Target, an acyl carrier protein from Alphaproteobacteria: MNMDTVSERMSRVMAAKMQVAPDRITSSARLDELGATSIDMVETIMALEDEFKVEIPDAAAEKFHTVGDVEAFLSSRERMKRESSETAPGPNLAR
Starting binder, a nanobody: QVQLQESGGGLVQAGDSLRLSCTTSGSTLSSYYMGWFRQAPGEEREFGASISSDGRTLYADSVKGRFTISRDNAKNTVYLQMNSLKAEDTAVYYCAAGRRRGLYRLKRVDYWGQGTQVTVSS

Modelled complex:
């Protein structure tokens, strides 16, 4: 169920793909200090794309230095998706 | 349409170096992830190395420290410098291109070259 926050969903993916304890995944934690290999980091980005149904451009990924950077990007994309769906109320097909 | 052409393969002795090249026709490589895979007889095609559009590299553990991937976007060319070659490096080497990250996965490859044989005698 996707009632979890962006942070909770992101942290679950990161913990699994980077093989780190969840309590190390704090907003200020540096990605290069979490111990993930370069392939682990690529796998993490791909898994985040799948989880959030978004594309993460290389230009955005290059700017990711902390967990907070990733969270900010994902939160912004989730907000944009909600704003788009709110402008188009669901059709009532029983009409 | 991207067409990839490898060159530089051949027969060498263990310990030698060899440089493979991969060029494209009709399309620029500047927006693609590029990579090298290899396939020994009777084996599945396996990842060797990849390089992102901005130069970030990944290597399979078996070649890390011995192989170097690089790209020259002005020449639409990607290179694989192979040093300290071993008999187990004997394979057909394939150039690969993909639009998405994760080019170490076969399903992420959008275009393949024809392959070039590298044979390392002991």

Acyl carrier proteins ferry growing fatty acyl chains between enzymes. Everything said here about binding, structures and outcomes alike, was computed from structure predictions and not measured. Numbering runs straight along each sequence, not by an antibody scheme.

The site lay mostly on target helices. Its middle was greasy, with I39, V42, I45 and M46, and acids surrounded it: E43, E49, D58 and E62. In the starting model, three residues of the binder's CDR3 loop did much of the work. R101 packed on V42, I45 and M46, formed salt bridges with E49 and D58, and hydrogen-bonded to the backbone of I56. Y104 packed on I39, V42, E43 and M46 and hydrogen-bonded to E43, while R105 paired with E43 and packed on M46. From CDR2, L58 covered S38, I39 and V42, R56 lay against E62, and D54 sat near E62, acid facing acid. Y33 in CDR1 hydrogen-bonded to D58. This design was the first baseline; each step below was compared with the baseline of its moment.

## Step 1: G102W + Y104V

What the G102W + Y104V variant was predicted to do to binding, relative to the baseline, was reduce it greatly. Both swaps were in CDR3. G102 had made only slight contact with V42 and M46, while Y104 combined packing with a hydrogen bond to E43. Valine cannot make that side-chain bond, and tryptophan is far bulkier than glycine; either may have hurt. The model gave no trustworthy placement for the new residues, and the baseline stayed.

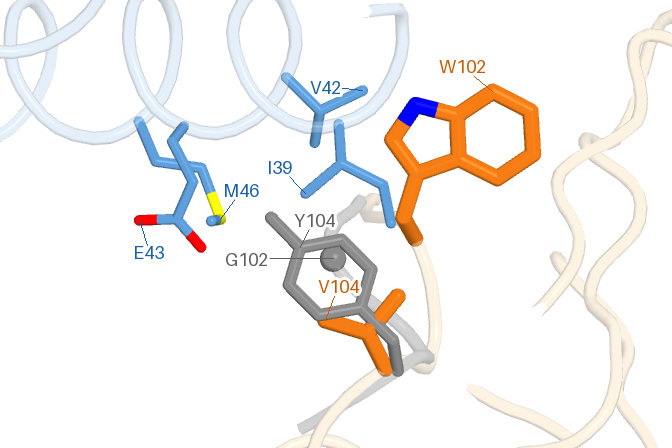
G102W and Y104V modelled onto the earlier pose, near I39, V42, E43 and M46, with old side chains gray, new ones orange and target residues blue. Dashes in these pictures mark polar contacts in a single prediction; a bond that most other predictions lack is treated as absent in the text.

## Step 2: D54N + Y104K

With D54N + Y104K, the binder was expected to bind far less tightly than the baseline. D54N, in CDR2, removed a negative charge near the target's E62, which looks helpful on paper. Y104K put a positive charge near E43 but gave up an aromatic ring that had covered I39, V42 and M46, a plausible cost. The pose was too uncertain to show which swap mattered. Neither was kept.

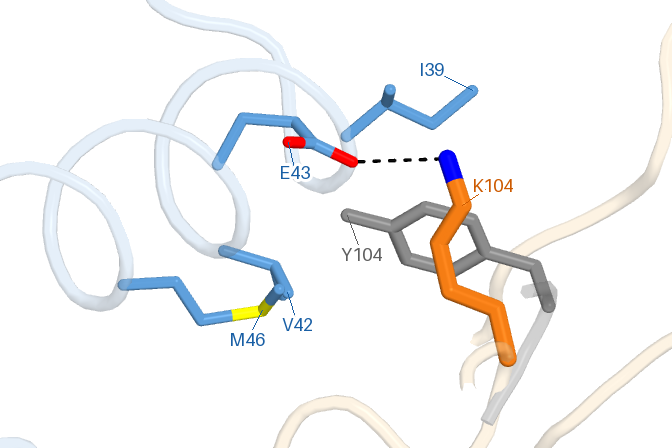
Y104K beside I39, V42, E43 and M46 of the target.

## Step 3: G102V

It was G102V that was evaluated, and the resulting binder was predicted to be a much looser binder of the target than the baseline. This swap stood alone, so the loss belonged to it. G102 had only grazed V42 and M46, so little direct contact was at stake. The likelier problem was size: even valine's modest side chain may not have fitted at this point in CDR3. No reliable interface was modelled, and glycine stayed.

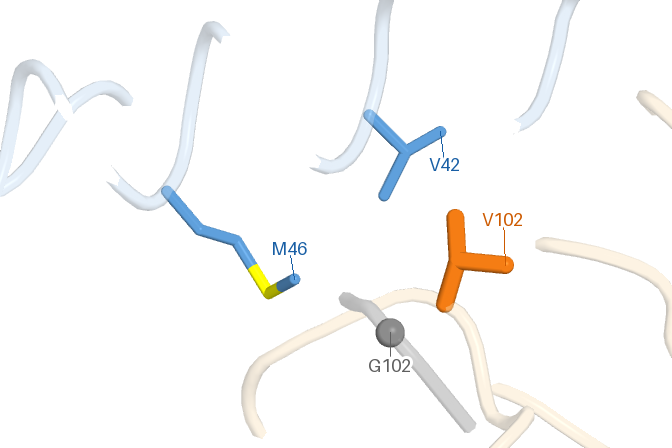
G102V modelled onto the earlier pose, near V42 and M46.

## Step 4: Y33F + Y104K

What the Y33F + Y104K variant was predicted to do to binding, relative to the baseline, was reduce it greatly. Y33F removed the hydroxyl from a CDR1 residue that had hydrogen-bonded to D58. Y104K again exchanged the ring over I39, V42 and M46 for a flexible charged chain. Both changes took away something the baseline had used, but the pair could not be separated, and the model was not confident in any new contacts. The baseline was unchanged.

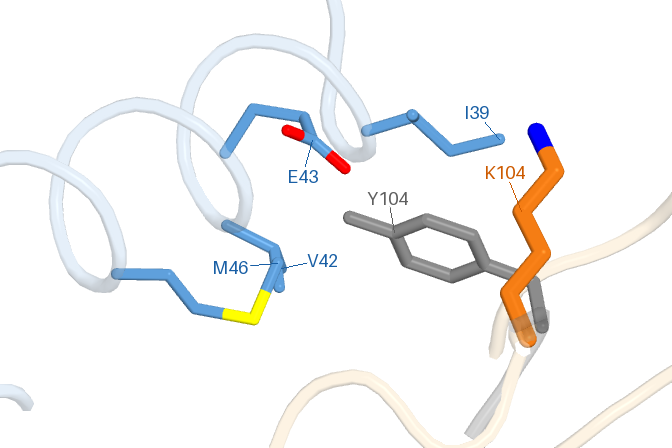
Y104K modelled onto the earlier pose, near I39, V42, E43 and M46.

## Step 5: D54G + R101L

With D54G + R101L, the binder was expected to bind far less tightly than the baseline. D54G took away the acid near E62. R101L kept a greasy side chain in CDR3 but lost the positive charge that had paired with E49 and D58, along with the hydrogen bond to the backbone of I56. Losing that charge beside two acids probably weighed heavily, though the pair was not split and no dependable pose emerged. Both swaps were dropped.

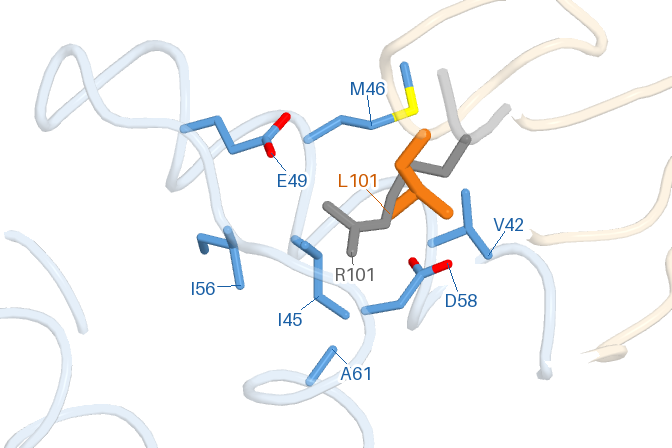
R101L among V42, I45, M46, E49, I56, D58 and A61.

## Step 6: Y104H

It was Y104H that was evaluated, and the resulting binder was predicted to be a tighter binder of the target than the baseline. H104 still packed on V42 and E43 and kept a hydrogen bond to E43, but lost the tyrosine's contact with I39 and M46. Elsewhere, R108 now packed on M46, while D54 came near D58 and R105 near K17, both pairings of like charge. These contacts do not explain the gain. Y104H was carried forward.

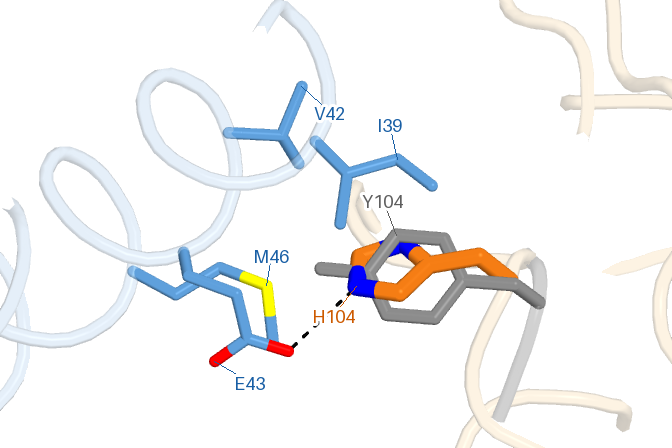
Y104H beside I39, V42, E43 and M46.

## Step 7: R101N + G102L

What the R101N + G102L variant was predicted to do to binding, relative to the baseline, was reduce it greatly. Asparagine is polar but uncharged, so it could not replace R101's salt bridges with E49 and D58. G102L put a bulky side chain where glycine had barely met V42 and M46. Either change could account for the drop, and with no confident placement the model could not assign it. The baseline kept R101 and G102.

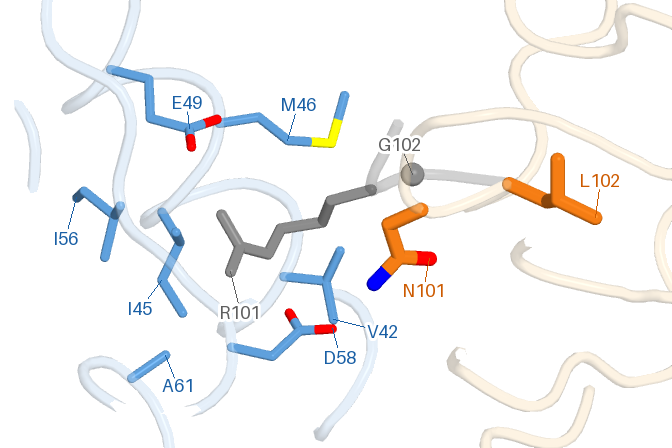
R101N and G102L modelled onto the earlier pose, near V42, I45, M46, E49, I56, D58 and A61.

## Step 8: D54G + L58V

With D54G + L58V, the binder was expected to bind more tightly than the baseline. In CDR2, D54 had sat close to D58 and E62; G54 only brushed E62. V58 still packed on S38 and I39 but no longer on V42. The backbone of Y59 gained a hydrogen bond to S38, while R56 lost a salt bridge with E62 and R108 its packing on M46. Relief from acid facing acid is a reasonable explanation, but the swaps came together. Both were carried forward.

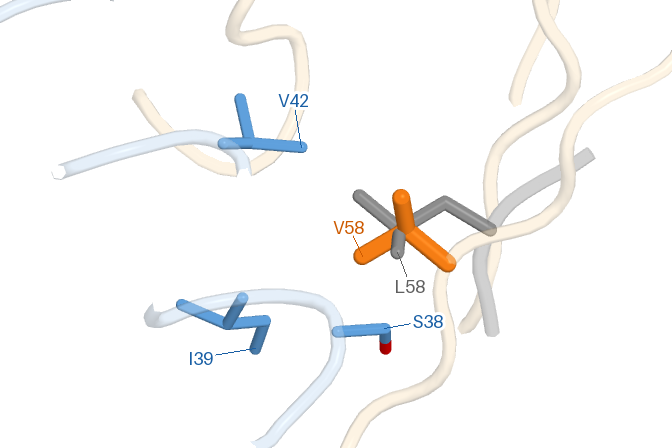
L58V beside S38, I39 and V42.

## Step 9: R105M

It was R105M that was evaluated, and the resulting binder was predicted to be a looser binder of the target than the baseline. R105, in CDR3, had paired with E43 and packed on M46. M105 made only faint contact with either, and S53 in CDR2 lost a hydrogen bond to D58. Methionine is greasy but uncharged, so the missing salt bridge is the likely cost. R105 stayed.

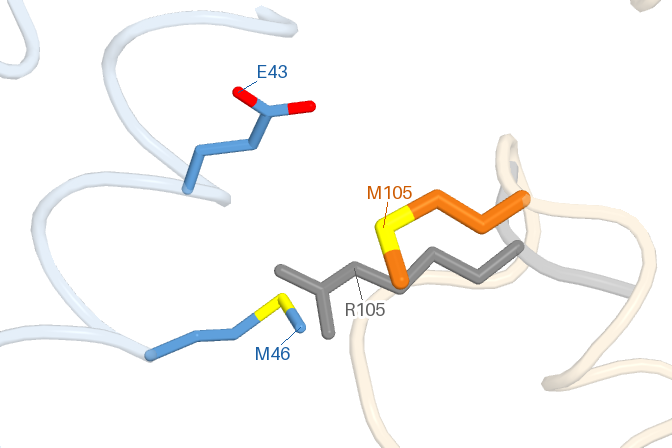
R105M beside E43 and M46.

## Step 10: V58L + H104Y

What the V58L + H104Y variant was predicted to do to binding, relative to the baseline, was reduce it. Both swaps restored the starting residues. L58 regained packing on V42, and Y104 matched H104's contacts with I39, V42 and E43, including the hydrogen bond to E43. The visible losses lay elsewhere: F47, in the framework, left I39, and the backbone of Y59 lost its bond to S38. The larger side chains may have disturbed those neighbors. V58 and H104 remained.

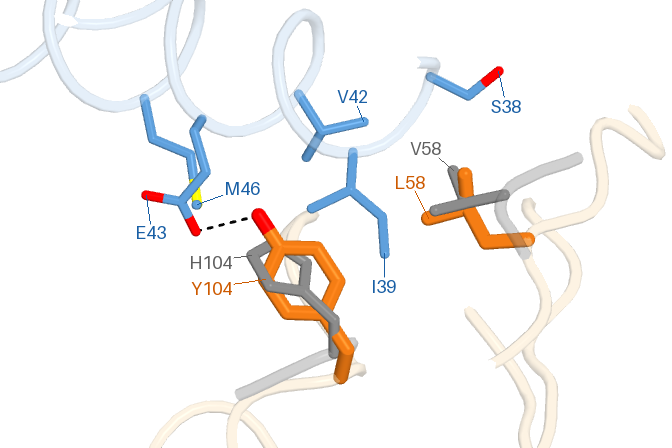
V58L and H104Y beside S38, I39, V42, E43 and M46.

## Step 11: S52W + R101K

With S52W + R101K, the binder was expected to bind more tightly than the baseline. S52 in CDR2 had scarcely met D58; W52 packed on V42, D58 and A61. K101 kept the salt bridges with E49 and D58 and the hydrogen bond to the backbone of I56, exchanging packing on V42 for packing on E49. The backbone of R56 gained a bond to E62, while S53 lost one to D58. The tryptophan's broad new surface probably helped, but the pair was not separated. Both were carried forward.

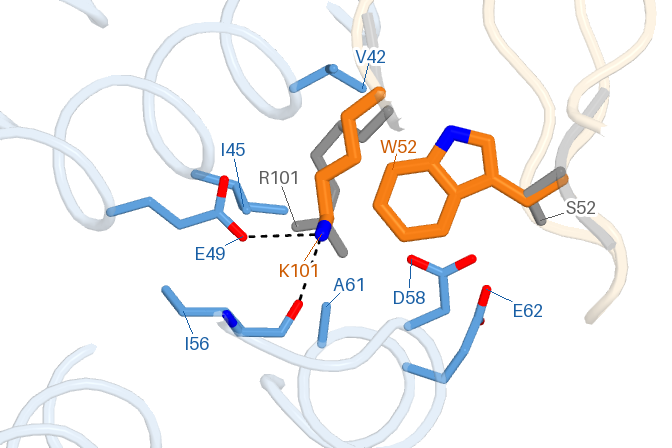
S52W and R101K among V42, I45, E49, I56, D58, A61 and E62.

## Step 12: R56I + G102P

It was R56I + G102P that was evaluated, and the resulting binder was predicted to be a much looser binder of the target than the baseline. In CDR2, the side chain of R56 had hydrogen-bonded to the backbone of A61, which isoleucine cannot do. G102P replaced flexible glycine with rigid proline in CDR3. Either could have been damaging, and the pose was too unsure to decide. Neither swap was kept.

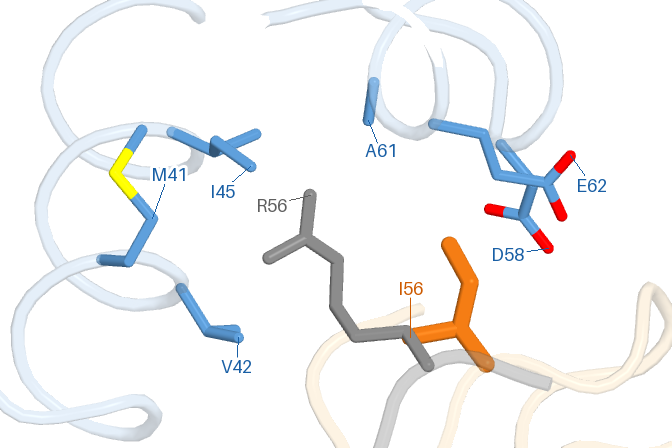
R56I beside M41, V42, I45, D58, A61 and E62.

## Step 13: L29F

What the L29F variant was predicted to do to binding, relative to the baseline, was essentially nothing. Residue 29 is in CDR1, and neither leucine nor phenylalanine made a lasting contact with the target. One greasy side chain replaced another away from the interface, which fits the flat result. L29 stayed in the baseline.

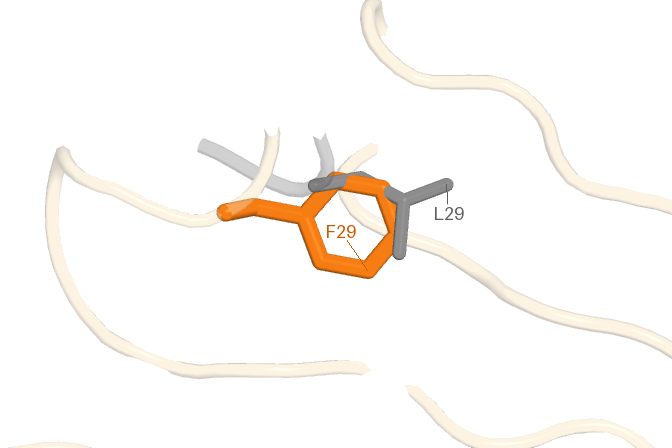
L29F in CDR1, with no target residue close enough to be drawn.

## Step 14: R105I

With R105I, the binder was expected to bind less tightly than the baseline. Like methionine in step 9, isoleucine merely grazed E43 and M46 and could not form the salt bridge with E43. Other contacts went too: W52 with A61, the backbone of R56 with E62, and K101's salt bridge with D58. V58 gained packing on V42. The lost charge at 105 again seems the simplest reason, and arginine was retained.

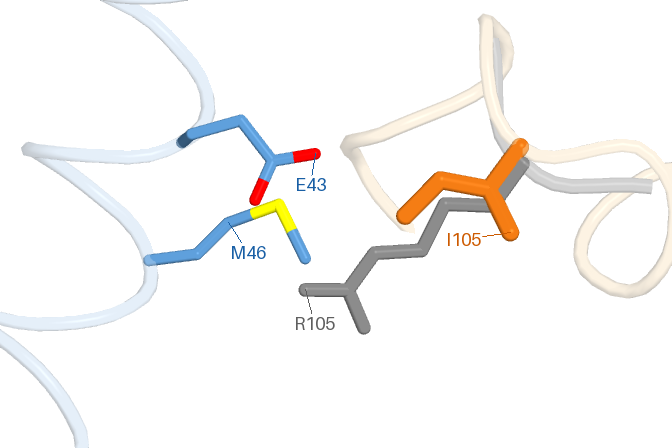
R105I beside E43 and M46.

## Step 15: T28I + G54T

It was T28I + G54T that was evaluated, and the resulting binder was predicted to be a tighter binder of the target than the baseline. Residue 28, in CDR1, had no steady target contact before or after. G54 had only touched E62, whereas T54 packed on D58 and E62 and hydrogen-bonded to E62. R56 also packed on E62, though its backbone bond there was lost. A small, uncharged polar side chain suits these acids, so T54 is the likelier contributor, not a proven one. Both swaps were carried forward.

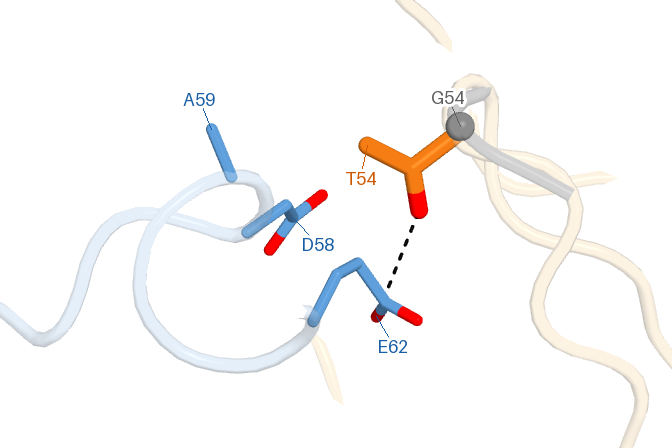
G54T beside D58, A59 and E62.

## Step 16: G102L + R105N

What the G102L + R105N variant was predicted to do to binding, relative to the baseline, was reduce it greatly. R105N gave up the positive charge that had paired with E43, and G102L again added bulk near V42 and M46. Both are plausible faults, but the model offered no confident pose to divide the blame. G102 and R105 stayed.

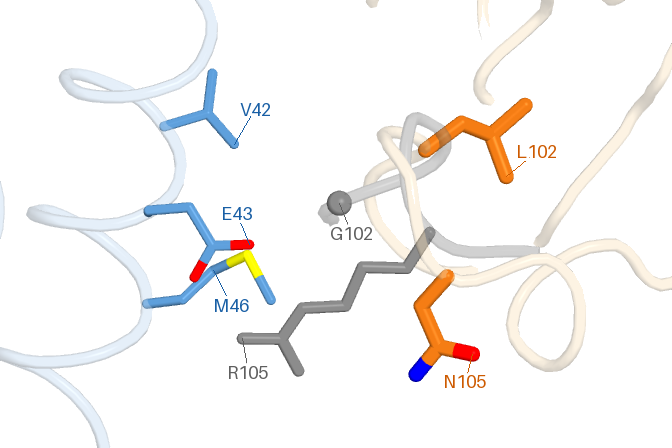
G102L and R105N modelled onto the earlier pose, near V42, E43 and M46.

## Step 17: K101V

With K101V, the binder was expected to bind far less tightly than the baseline. K101 had salt bridges with E49 and D58, a hydrogen bond to the backbone of I56, and packing on I45, M46 and E49. V101 only skimmed V42, I45, M46 and E49, and R56 lost its packing on E62. Valine is short and uncharged, so it could not answer the two acids. K101 was kept.

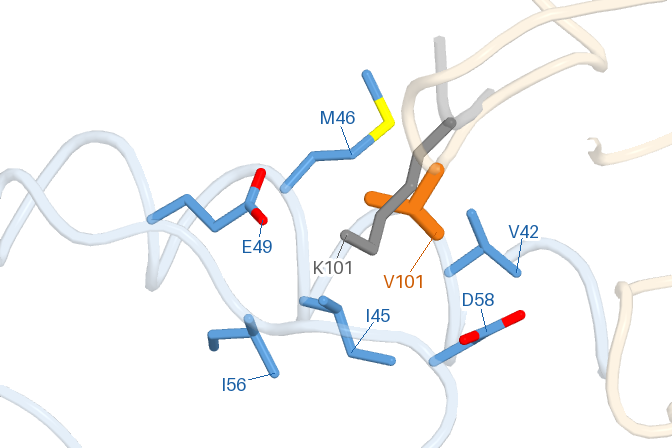
K101V among V42, I45, M46, E49, I56 and D58.

## Step 18: T54F + Y59I

It was T54F + Y59I that was evaluated, and the resulting binder was predicted to be a looser binder of the target than the baseline. F54 packed on D58, A59 and E62 but lost T54's hydrogen bond to E62. I59 kept the backbone bond to S38. Nearby, W52 left A61, and R56 lost both packing and its salt bridge with E62. A bulky ring beside acids is a plausible cause, though the swaps were not separated. Neither was kept.

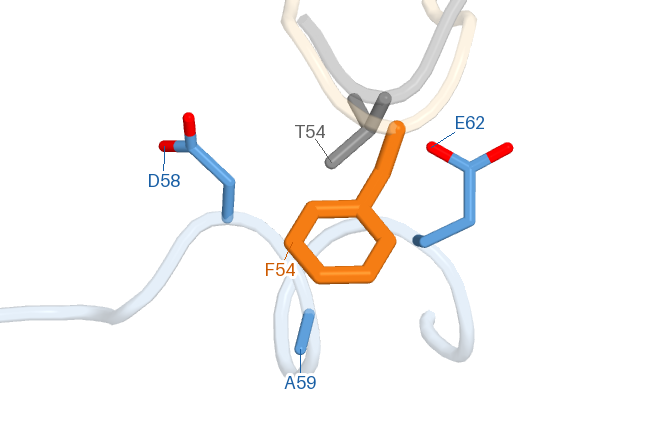
T54F beside D58, A59 and E62.

## Step 19: T54N + H104Y

What the T54N + H104Y variant was predicted to do to binding, relative to the baseline, was reduce it greatly. N54 hydrogen-bonded to the backbone of D58 but lost the packing on D58 and E62 and the bond to E62. Y104 kept H104's contacts and added a bond to the backbone of E43. W52 again left A61, and R56 again lost its packing and salt bridge with E62. Those CDR2 losses fit the drop, but its size is not fully explained. The baseline stood.

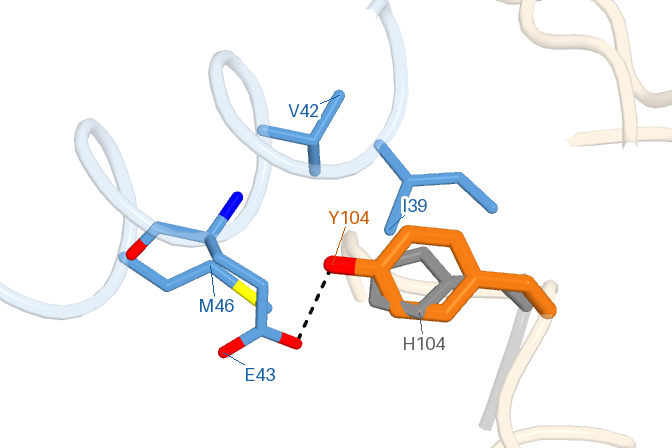
H104Y beside I39, V42, E43 and M46.

## Final design and what the target wants

The best design overall was the baseline set in step 15, predicted to bind far better than the start. It carried T28I, S52W, D54T, L58V, R101K and Y104H: QVQLQESGGGLVQAGDSLRLSCTTSGSILSSYYMGWFRQAPGEEREFGASIWSTGRTVYADSVKGRFTISRDNAKNTVYLQMNSLKAEDTAVYYCAAGRRKGLHRLKRVDYWGQGTQVTVSS

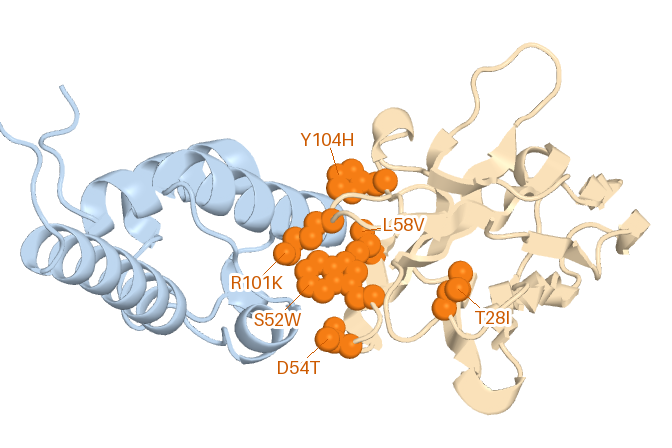
The whole final complex, target pale blue and binder pale orange, with the side chains that differ from the start as orange spheres.

The predictions favor a binder that brings positive charge to this target's acids and greasy surface to the patch between them. Position 101 needs a long basic side chain to reach E49 and D58: arginine and lysine both served, while valine alone cost a great deal. Position 105 wants arginine for E43, since methionine and isoleucine each weakened the predicted binding. R56 answers E62, though it was replaced only alongside G102P.

Position 102 is best left as glycine. Valine alone was heavily penalized, and every larger residue tried there, always with a partner, fared as badly. At 104, histidine beat tyrosine when swapped alone, for reasons the contacts leave open; valine and lysine failed only in pairs.

In CDR2, the predictions favor tryptophan at 52 for packing, valine at 58 for S38 and I39, and threonine at 54 for D58 and E62, though each arrived with another swap. The main things to avoid are an acid at 54, facing the target's own acids, uncharged residues at 101 or 105, and any side chain at 102.